The target is ribonuclease H from Bacillota.

Target sequence: MARKLYAVKKGRTTGLLMTWDECKTSVEGFPNAEYKSFTDIDEALAYLGLARNIDLEDKNSVGNNLIKEEKLPPGIRAYVDGSYDDATKRFSCGAVIVKTDEKGNSDIEELSSVFDDEEFAKHRNVAGEVMGAKLAIKHCLENSIDSITICHDYEGIEKWANGLWKANALLTQDYKAYIADARQKIKIDFIKIKAHSGDKYNEMADKLAKQALNM

Starting nanobody, numbered sequentially along its chain: QVQLVESGGGLVQAGGSLRLSCAASGLTFDNILEAWFRRAPGKEREFVAAIFVKSGDTYYADSVKGRFTISRDHAKNTVSLQMNSLRPEDTAVYYCAAFNVRVSRLDPGERLRGYWGQGTRVTVSA

Predicted complex (target, then binder):
Amino acid sequence: MARKLYAVKKGRTTGLLMTWDECKTSVEGFPNAEYKSFTDIDEALAYLGLARNIDLEDKNSVGNNLIKEEKLPPGIRAYVDGSYDDATKRFSCGAVIVKTDEKGNSDIEELSSVFDDEEFAKHRNVAGEVMGAKLAIKHCLENSIDSITICHDYEGIEKWANGLWKANALLTQDYKAYIADARQKIKIDFIKIKAHSGDKYNEMADKLAKQALNM
Amino acid sequence: QVQLVESGGGLVQAGGSLRLSCAASGLTFDNILEAWFRRAPGKEREFVAAIFVKSGDTYYADSVKGRFTISRDHAKNTVSLQMNSLRPEDTAVYYCAAFNVRVSRLDPGERLRGYWGQGTRVTVSA
């Protein structure tokens, strides 16, 4: 029989406590104490929000892990990101073009660029992500590619392109017009990547953008 | 930053043994639980084994009790999973995890947190 564990959500000490005496010290007399006992450590961790269905993509609190070799579906995906240097008022983009064949093998191209347009720079790293999408599409058009999926972490990349958000700035008006024109020649789809998800290609795009600015 | 790196996975025949290792770096907490989880194709991630670093207390899922042993080498900051009498149903990707499992209210900079490795594949053939 597994011995009891005590999970404390609210108390003087929160977390996983191994004896009633420790639990009692934490919760006795503590206002609105919240705790529960378990014989199953998996359930105790889930109660604390630590184990069950924990997203491997929570990069804000987790160190970087070994890159897993997942197969992507056949086709061309571009992972885009931007960066901004307040000291120089310049912004940058990074784009990772991943071409995946029918067998699941991927070939990778890395693109980046730096910009100093003052009006676009007002949008900081968002300007970079927008220009990264344009750079990736331009690259595909130049190589006679007829379909691309843009993988992005900022909602506006898709929303402006599809007319779901008003394009009130020079940057977003330019972007919306570019997408509309490019769609006459190339099919463009969007996938939103969850921010800080641990996606290897999204991290590569971030690094490219930062490296372009010597950051 | 915390990094967890698994090794030791591979292909093994039923009845055989494998030893998984997880090298940890960047762990600065006083109260750490180190654990192994696994995910078989088409299934949710399930708990396998855990060890409280400070006390040495261990916990096992019923499905692996008596066959698997979790242990820790404090000098090398590694946790290992010795897997004996392997069965085809043990086929899965095995993930190393580390948890900060105790935070005092008097230390408000700390949070209960979990850290995960990328996994190592274990395949057990009939």
């Amino acid at each position: 029989m597994a011995r009891k564990l005590y999970a404390v959500k609210k108390g003087r000490t929160t977390g996983l406590l191994m004896t009633w005496d420790e639990c009692k010290t934490s919760v006795e007399g503590f206002p609105n104490a919240e705790y529960k006992s378990f014989t199953d450590i998996d359930e105790a961790l889930a109660y604390l929000g630590l184990a069950r269905n924990i997203d491997l993509e929570d990069k804000n609190s987790v160190g970087n892990n070994l890159i897993k070799e997942e197969k992507l579906p056949p086709g061309i995906r571009a992972y885009v990101d931007g960066s901004y240097d307040d000291a120089t008022k310049r912004f940058s983009c990074g784009a990772v073009i991943v071409k995946t064949d029918e067998k699941g093998n991927s070939d990778i191209e890395e693109l980046s660029s730096v910009f100093d347009d003052e009006e676009f720079a007002k949008h900081r790293n968002v300007a970079g992500e927008v220009m990264g999408a344009k750079l990736a599409i331009k690259h595909c058009l130049e190589n006679s590619i007829d379909s691309i999926t843009i993988c992005h972490d900022y909602e506006g990349i898709e929303k402006w392109a599809n007319g779901l958000w008003k394009a009130n700035a020079l940057l977003t008006q330019d972007y919306k017009a570019y997408i509309a024109d490019a769609r006459q020649k190339i099919k463009i789809d969007f996938i939103k990547i969850k921010a800080h998800s641990g996606d290897k290609y999204n991290e590569m795009a971030d690094k490219l953008a930062k490296q372009a600015l010597n950051m | 930053q915390v990094q967890l790196v698994e090794s030791g996975g591979g292909l093994v025949q039923a009845g055989g043994s494998l030893r998984l290792s997880c090298a940890a770096s960047g762990l600065t907490f006083d109260n750490i639980l180190e654990a192994w989880f696994r995910r078989a194709p088409g299934k949710e991630r399930e708990f396998v084994a855990a060890i409280f670093v400070k006390s040495g207390d261990t916990y096992y899922a019923d499905s692996v009790k008596g066959r698997f042993t979790i242990s820790r080498d404090h000098a090398k900051n590694t946790v290992s999973l010795q897997m004996n009498s392997l069965r085809p149903e043990d086929t899965a990707v095995y993930y190393c995890a580390a948890f900060n499992v105790r935070v005092s209210r008097l230390d408000p900079g700390e949070r209960l947190r979990g850290y995960w490795g990328q996994g190592t594949r274990v395949t057990v053939s009939a």

All structures and binding effects described here are computed predictions, not measurements.

## Variant 1: G114D

G114D, in the binder's CDR3, is predicted to boost binding over the starting design. Glycine only grazes target L50, whereas aspartate rests against it and hydrogen-bonds to the backbone of target A51. As the pose shifts, binder F99 also reaches A51, while binder W116 leaves target I54. The added side chain probably helps anchor CDR3 to this target loop. This variant becomes the reference, on which further edits are made.

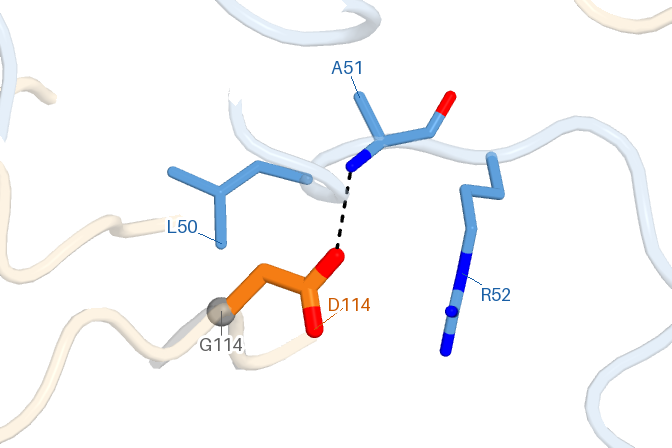
G114D near target L50 and A51, with the old binder overlaid on the new pose, the old side chain gray, the new one orange and target residues blue. Throughout, dashed lines are the polar contacts of just the one model drawn; the text goes by what most predictions agree on, which may be fewer bonds.

## Variant 2: R102L

R102L leaves predicted binding about the same. The CDR3 arginine touches target T13 and L17, hydrogen-bonds to the L16 backbone and forms a salt bridge with E22. Leucine simply lies against target G15 and L17, suggesting that nonpolar contact can compensate for those polar bonds. The reference is unchanged.

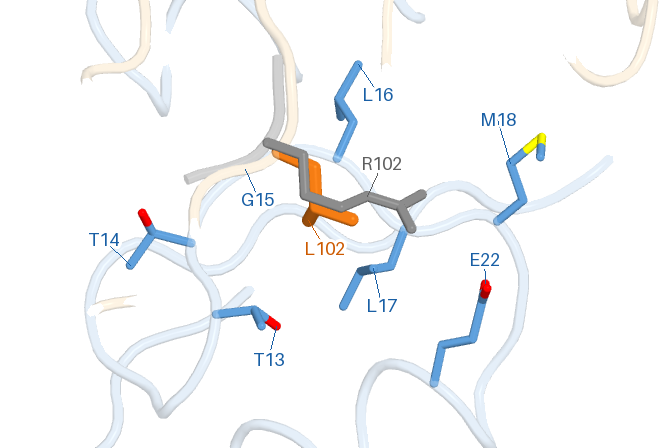
R102L beside target T13, G15, L17 and E22.

## Variant 3: V101I and R102I

With V101I and R102I, the nanobody is predicted to bind more tightly. Binder I101 keeps valine's backbone hydrogen bond and packing with target L16. Binder I102 gives up arginine's polar bonds and sits against target L16 and L17. Branched hydrophobic side chains may suit this nonpolar stretch, though neither edit can be credited alone. Both pass into the new reference.

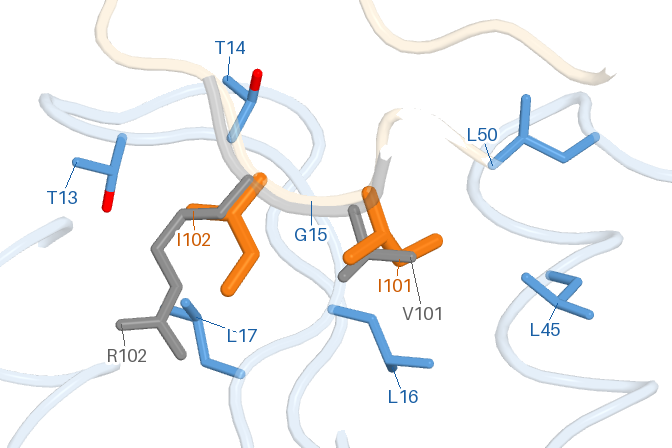
V101I and R102I along target T13 to L17.

## Variant 4: R105P

R105P is predicted to diminish binding. The CDR3 arginine contacts target R12 and F30 and shares a backbone hydrogen bond with R12. Proline, which has no backbone NH, still touches R12 but loses that bond and the F30 contact, plausibly a cost in this pose. The edit is not kept.

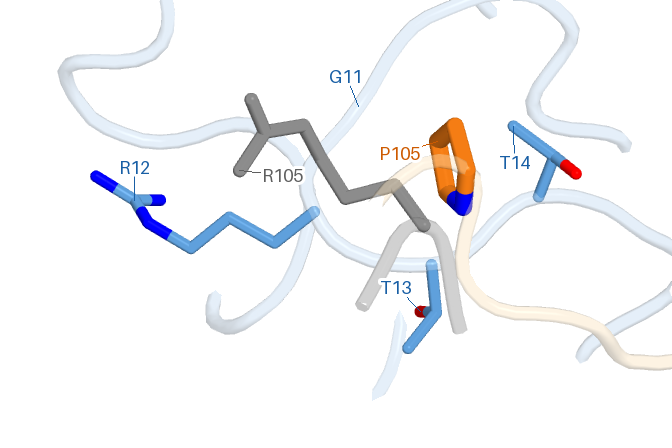
R105P near target R12, with the old binder overlaid on the new pose.

## Variant 5: F99Y and E110Y

Together, the CDR3 edits F99Y and E110Y are predicted to diminish binding sharply. Binder Y99 retains target L45 and L50 but loses A51, while position 110, previously without a lasting contact, reaches target F115. The pose shifts, and the binder's framework residues F37 and E44 lose target A51 and N53, respectively. A hydroxyl may fit poorly among the leucines, but either edit could be responsible. The reference stands.

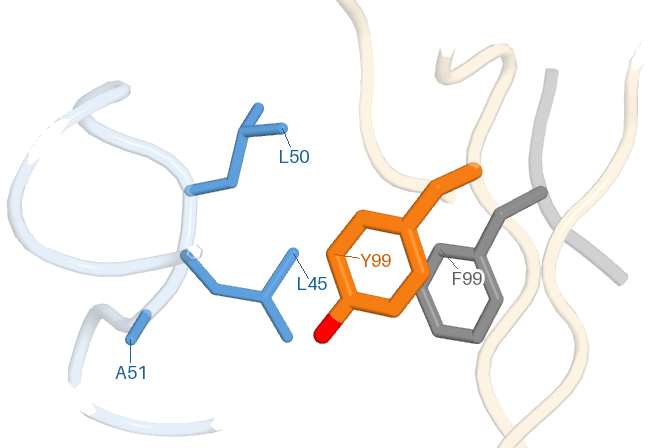
F99Y among target L45, L50 and A51.

## Variant 6: L33A, E110Y, R113Y and Y115H

This variant, carrying L33A, E110Y, R113Y and Y115H, is predicted to bind far more weakly and is set aside. In the reference, CDR1 residue L33 meets target I41 and L45, while the edited CDR3 positions make little or no contact. Shortening the leucine could remove useful hydrophobic packing, but the modelled complex is too uncertain to confirm this.

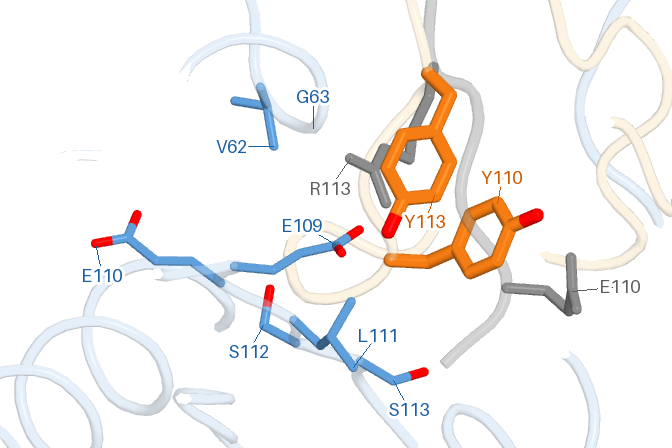
E110Y and R113Y overlaid on the reference pose, with target V62, G63 and E109 to S113.

## Variant 7: I32Y, D57E, I102V and R111G

Combining I32Y, D57E, I102V and R111G is predicted to diminish binding greatly. Binder positions 32 and 111 have no stable target contact before or after, and E57 in CDR2 preserves the salt bridge to target R3. The smaller binder V102 keeps target L17 but loses L16. These modest differences do not explain so large a drop. None of the edits is retained.

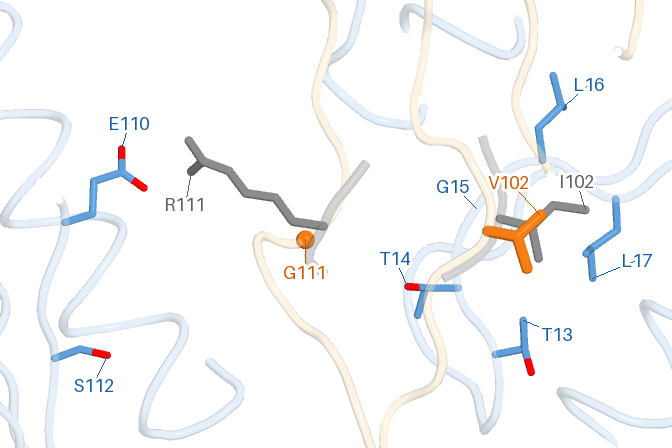
I102V and R111G, shown with target L16, L17, E110 and S112.

## Variant 8: Y59N, I101N, I102F and G109D

After Y59N, I101N, I102F and G109D, the nanobody is predicted to bind much more weakly. In the reference, binder Y59 in CDR2 lies against target R3, L5 and I41, binder I101 and I102 cover target L16 and L17, and binder G109 has no lasting contact. The asparagines may be too polar for these largely hydrophobic surfaces, although no reliable pose emerges to show the new contacts. The reference stays.

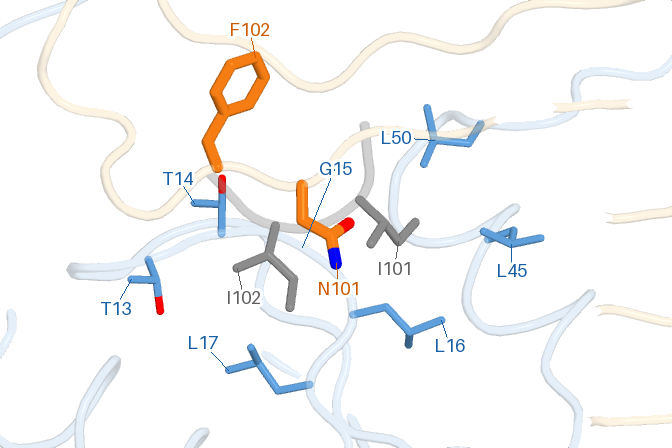
I101N and I102F overlaid on the reference pose near target L16 and L17.

## Variant 9: I101V, I102R, E110R and D114G

The edits I101V, I102R, E110R and D114G are predicted to diminish binding substantially. They restore the starting sequence except at position 110, which still makes no stable contact. Binder R102 regains its salt bridge to target E22, while binder G114 loses the hydrogen bond to target A51. The result is consistent with the value of the earlier edits, which remain in the reference.

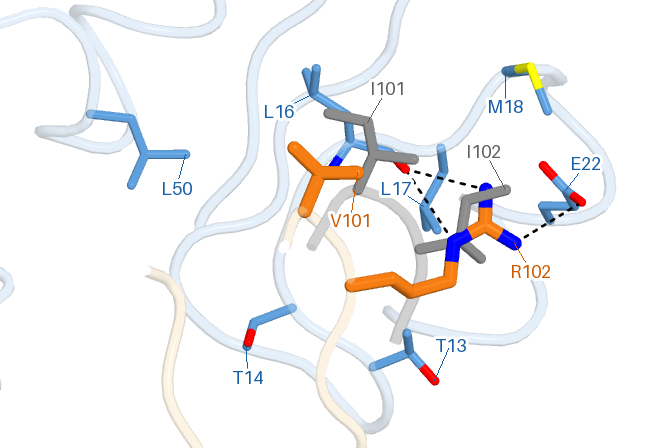
I101V and I102R beside target L16, L17 and E22.

## Variant 10: S104P

The S104P variant is predicted to bind more weakly and is dropped. Serine and proline alike only brush target R12 and T13, so their own contacts offer no explanation. Proline may constrain CDR3 unfavorably: the pose shifts and binder I102 leaves target L16.

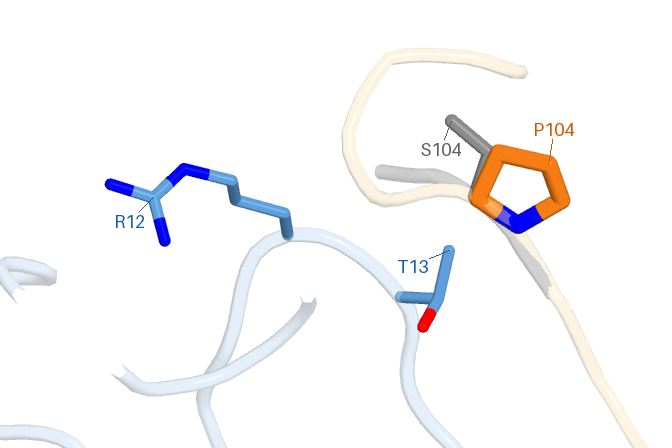
S104P near target R12 and T13, with the old binder overlaid on the new pose.

## Variant 11: D57E, V103S, R105S and D114G

With D57E, V103S, R105S and D114G, the design is predicted to bind far more weakly. Binder E57 still pairs with target R3, and the serines keep the backbone bonds to target T14 and R12 while adding hydrogen bonds. However, arginine's packing against target R12 and F30 disappears, as does aspartate's bond to target A51. The added polar bonds apparently cannot offset the losses, and the reference holds.

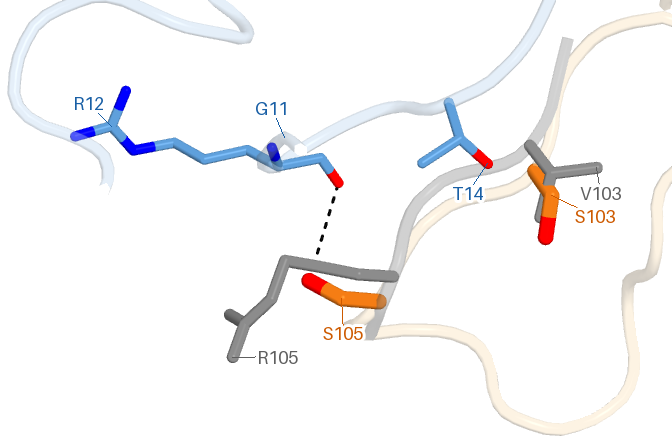
V103S and R105S near target R12 and T14, with the old binder overlaid on the new pose.

## Variant 12: K54R, R105S, R113K and D114A

K54R, R105S, R113K and D114A are jointly predicted to diminish binding. Binder positions 54 and 113 make little or no contact in either form. Binder S105 hydrogen-bonds to the backbone of target G11 and R12 but loses F30. Binder A114 only skims target L50 and lacks the bond to A51, again suggesting that aspartate is useful there. These edits are discarded.

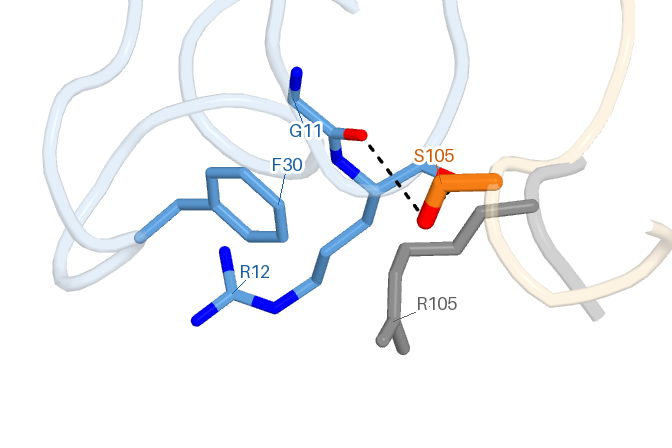
R105S near target G11, R12 and F30, with the old binder overlaid on the new pose.

## Variant 13: D30P, D57E, R105P and L106E

The combination of D30P, D57E, R105P and L106E is predicted to boost binding. Binder position 30 remains without stable contact, E57 keeps target R3 and M18, and binder E106 comes just within reach of target N168. The larger change is in where CDR3 sits: P105 trades target R12 and F30 for W165, V103 gains target Y154, and R111 gains target D153.

Proline rings often pack well against tryptophan. Since R105P alone is unfavorable, any benefit probably depends on the accompanying edits and the shifted pose. This variant becomes the reference.

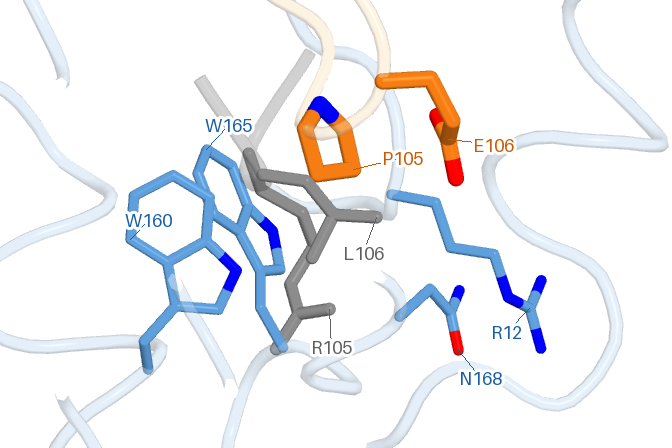
R105P and L106E with target R12, W165 and N168, the old binder overlaid on the new pose.

## Variant 14: Y59F and I101M

Adding Y59F and I101M is predicted to diminish binding. Binder F59 keeps tyrosine's contacts with target L5 and I41, and binder M101 keeps target L16 while extending to L45 and L50. Binder F52, however, loses target L5 and I41. That loss may outweigh methionine's longer reach, but the effects of the edits cannot be separated. Neither is kept.

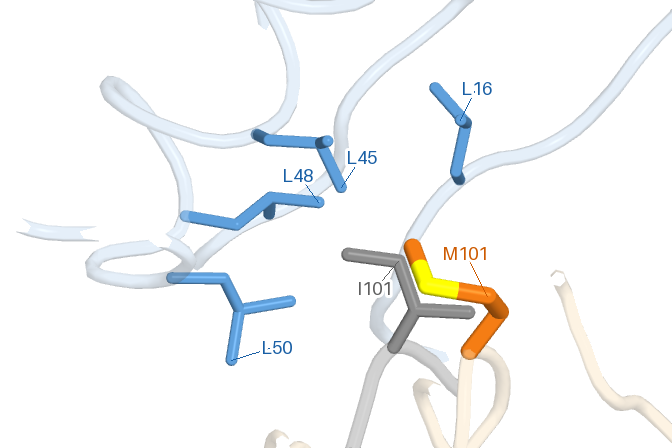
I101M among target L16, L45, L48 and L50.

## Final design and what the predictions favor

Variant 13 is the best design overall and is predicted to bind far more tightly than the start, with a confidently modelled interface. It carries D30P, D57E, V101I, R102I, R105P, L106E and G114D.

Final sequence: QVQLVESGGGLVQAGGSLRLSCAASGLTFPNILEAWFRRAPGKEREFVAAIFVKSGETYYADSVKGRFTISRDHAKNTVSLQMNSLRPEDTAVYYCAAFNIIVSPEDPGERLRDYWGQGTRVTVSA

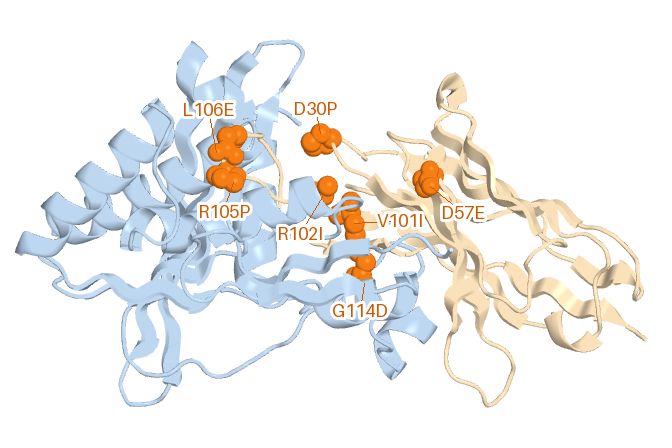
The final complex, with the target pale blue, the binder pale orange and side chains that differ from the start as orange spheres.

The predictions favor a hydrophobic core in which binder L33, F47, F52, Y59 and F99 cover target L5, L16, I41, L45 and L50. Branched nonpolar residues suit binder positions 101 to 103, where the backbone pairs with target L16 and T14; the salt bridge to target E22 appears dispensable.

Around this core, aspartate at binder position 114, bonding to the backbone of target A51, has the clearest support from a single edit. Either acidic residue at binder position 57 pairs with target R3. Binder P105 against target W165 and binder R111 against target D153 extend the interface, though that proline is favored only with its companion edits.

The predictions argue against introducing proline alone at binder position 104 or 105. More tentatively, because the evidence comes from combined edits, they discourage shrinking positions 33 or 102, adding polarity at 59, 99 or 101, and pairing Y59F with I101M.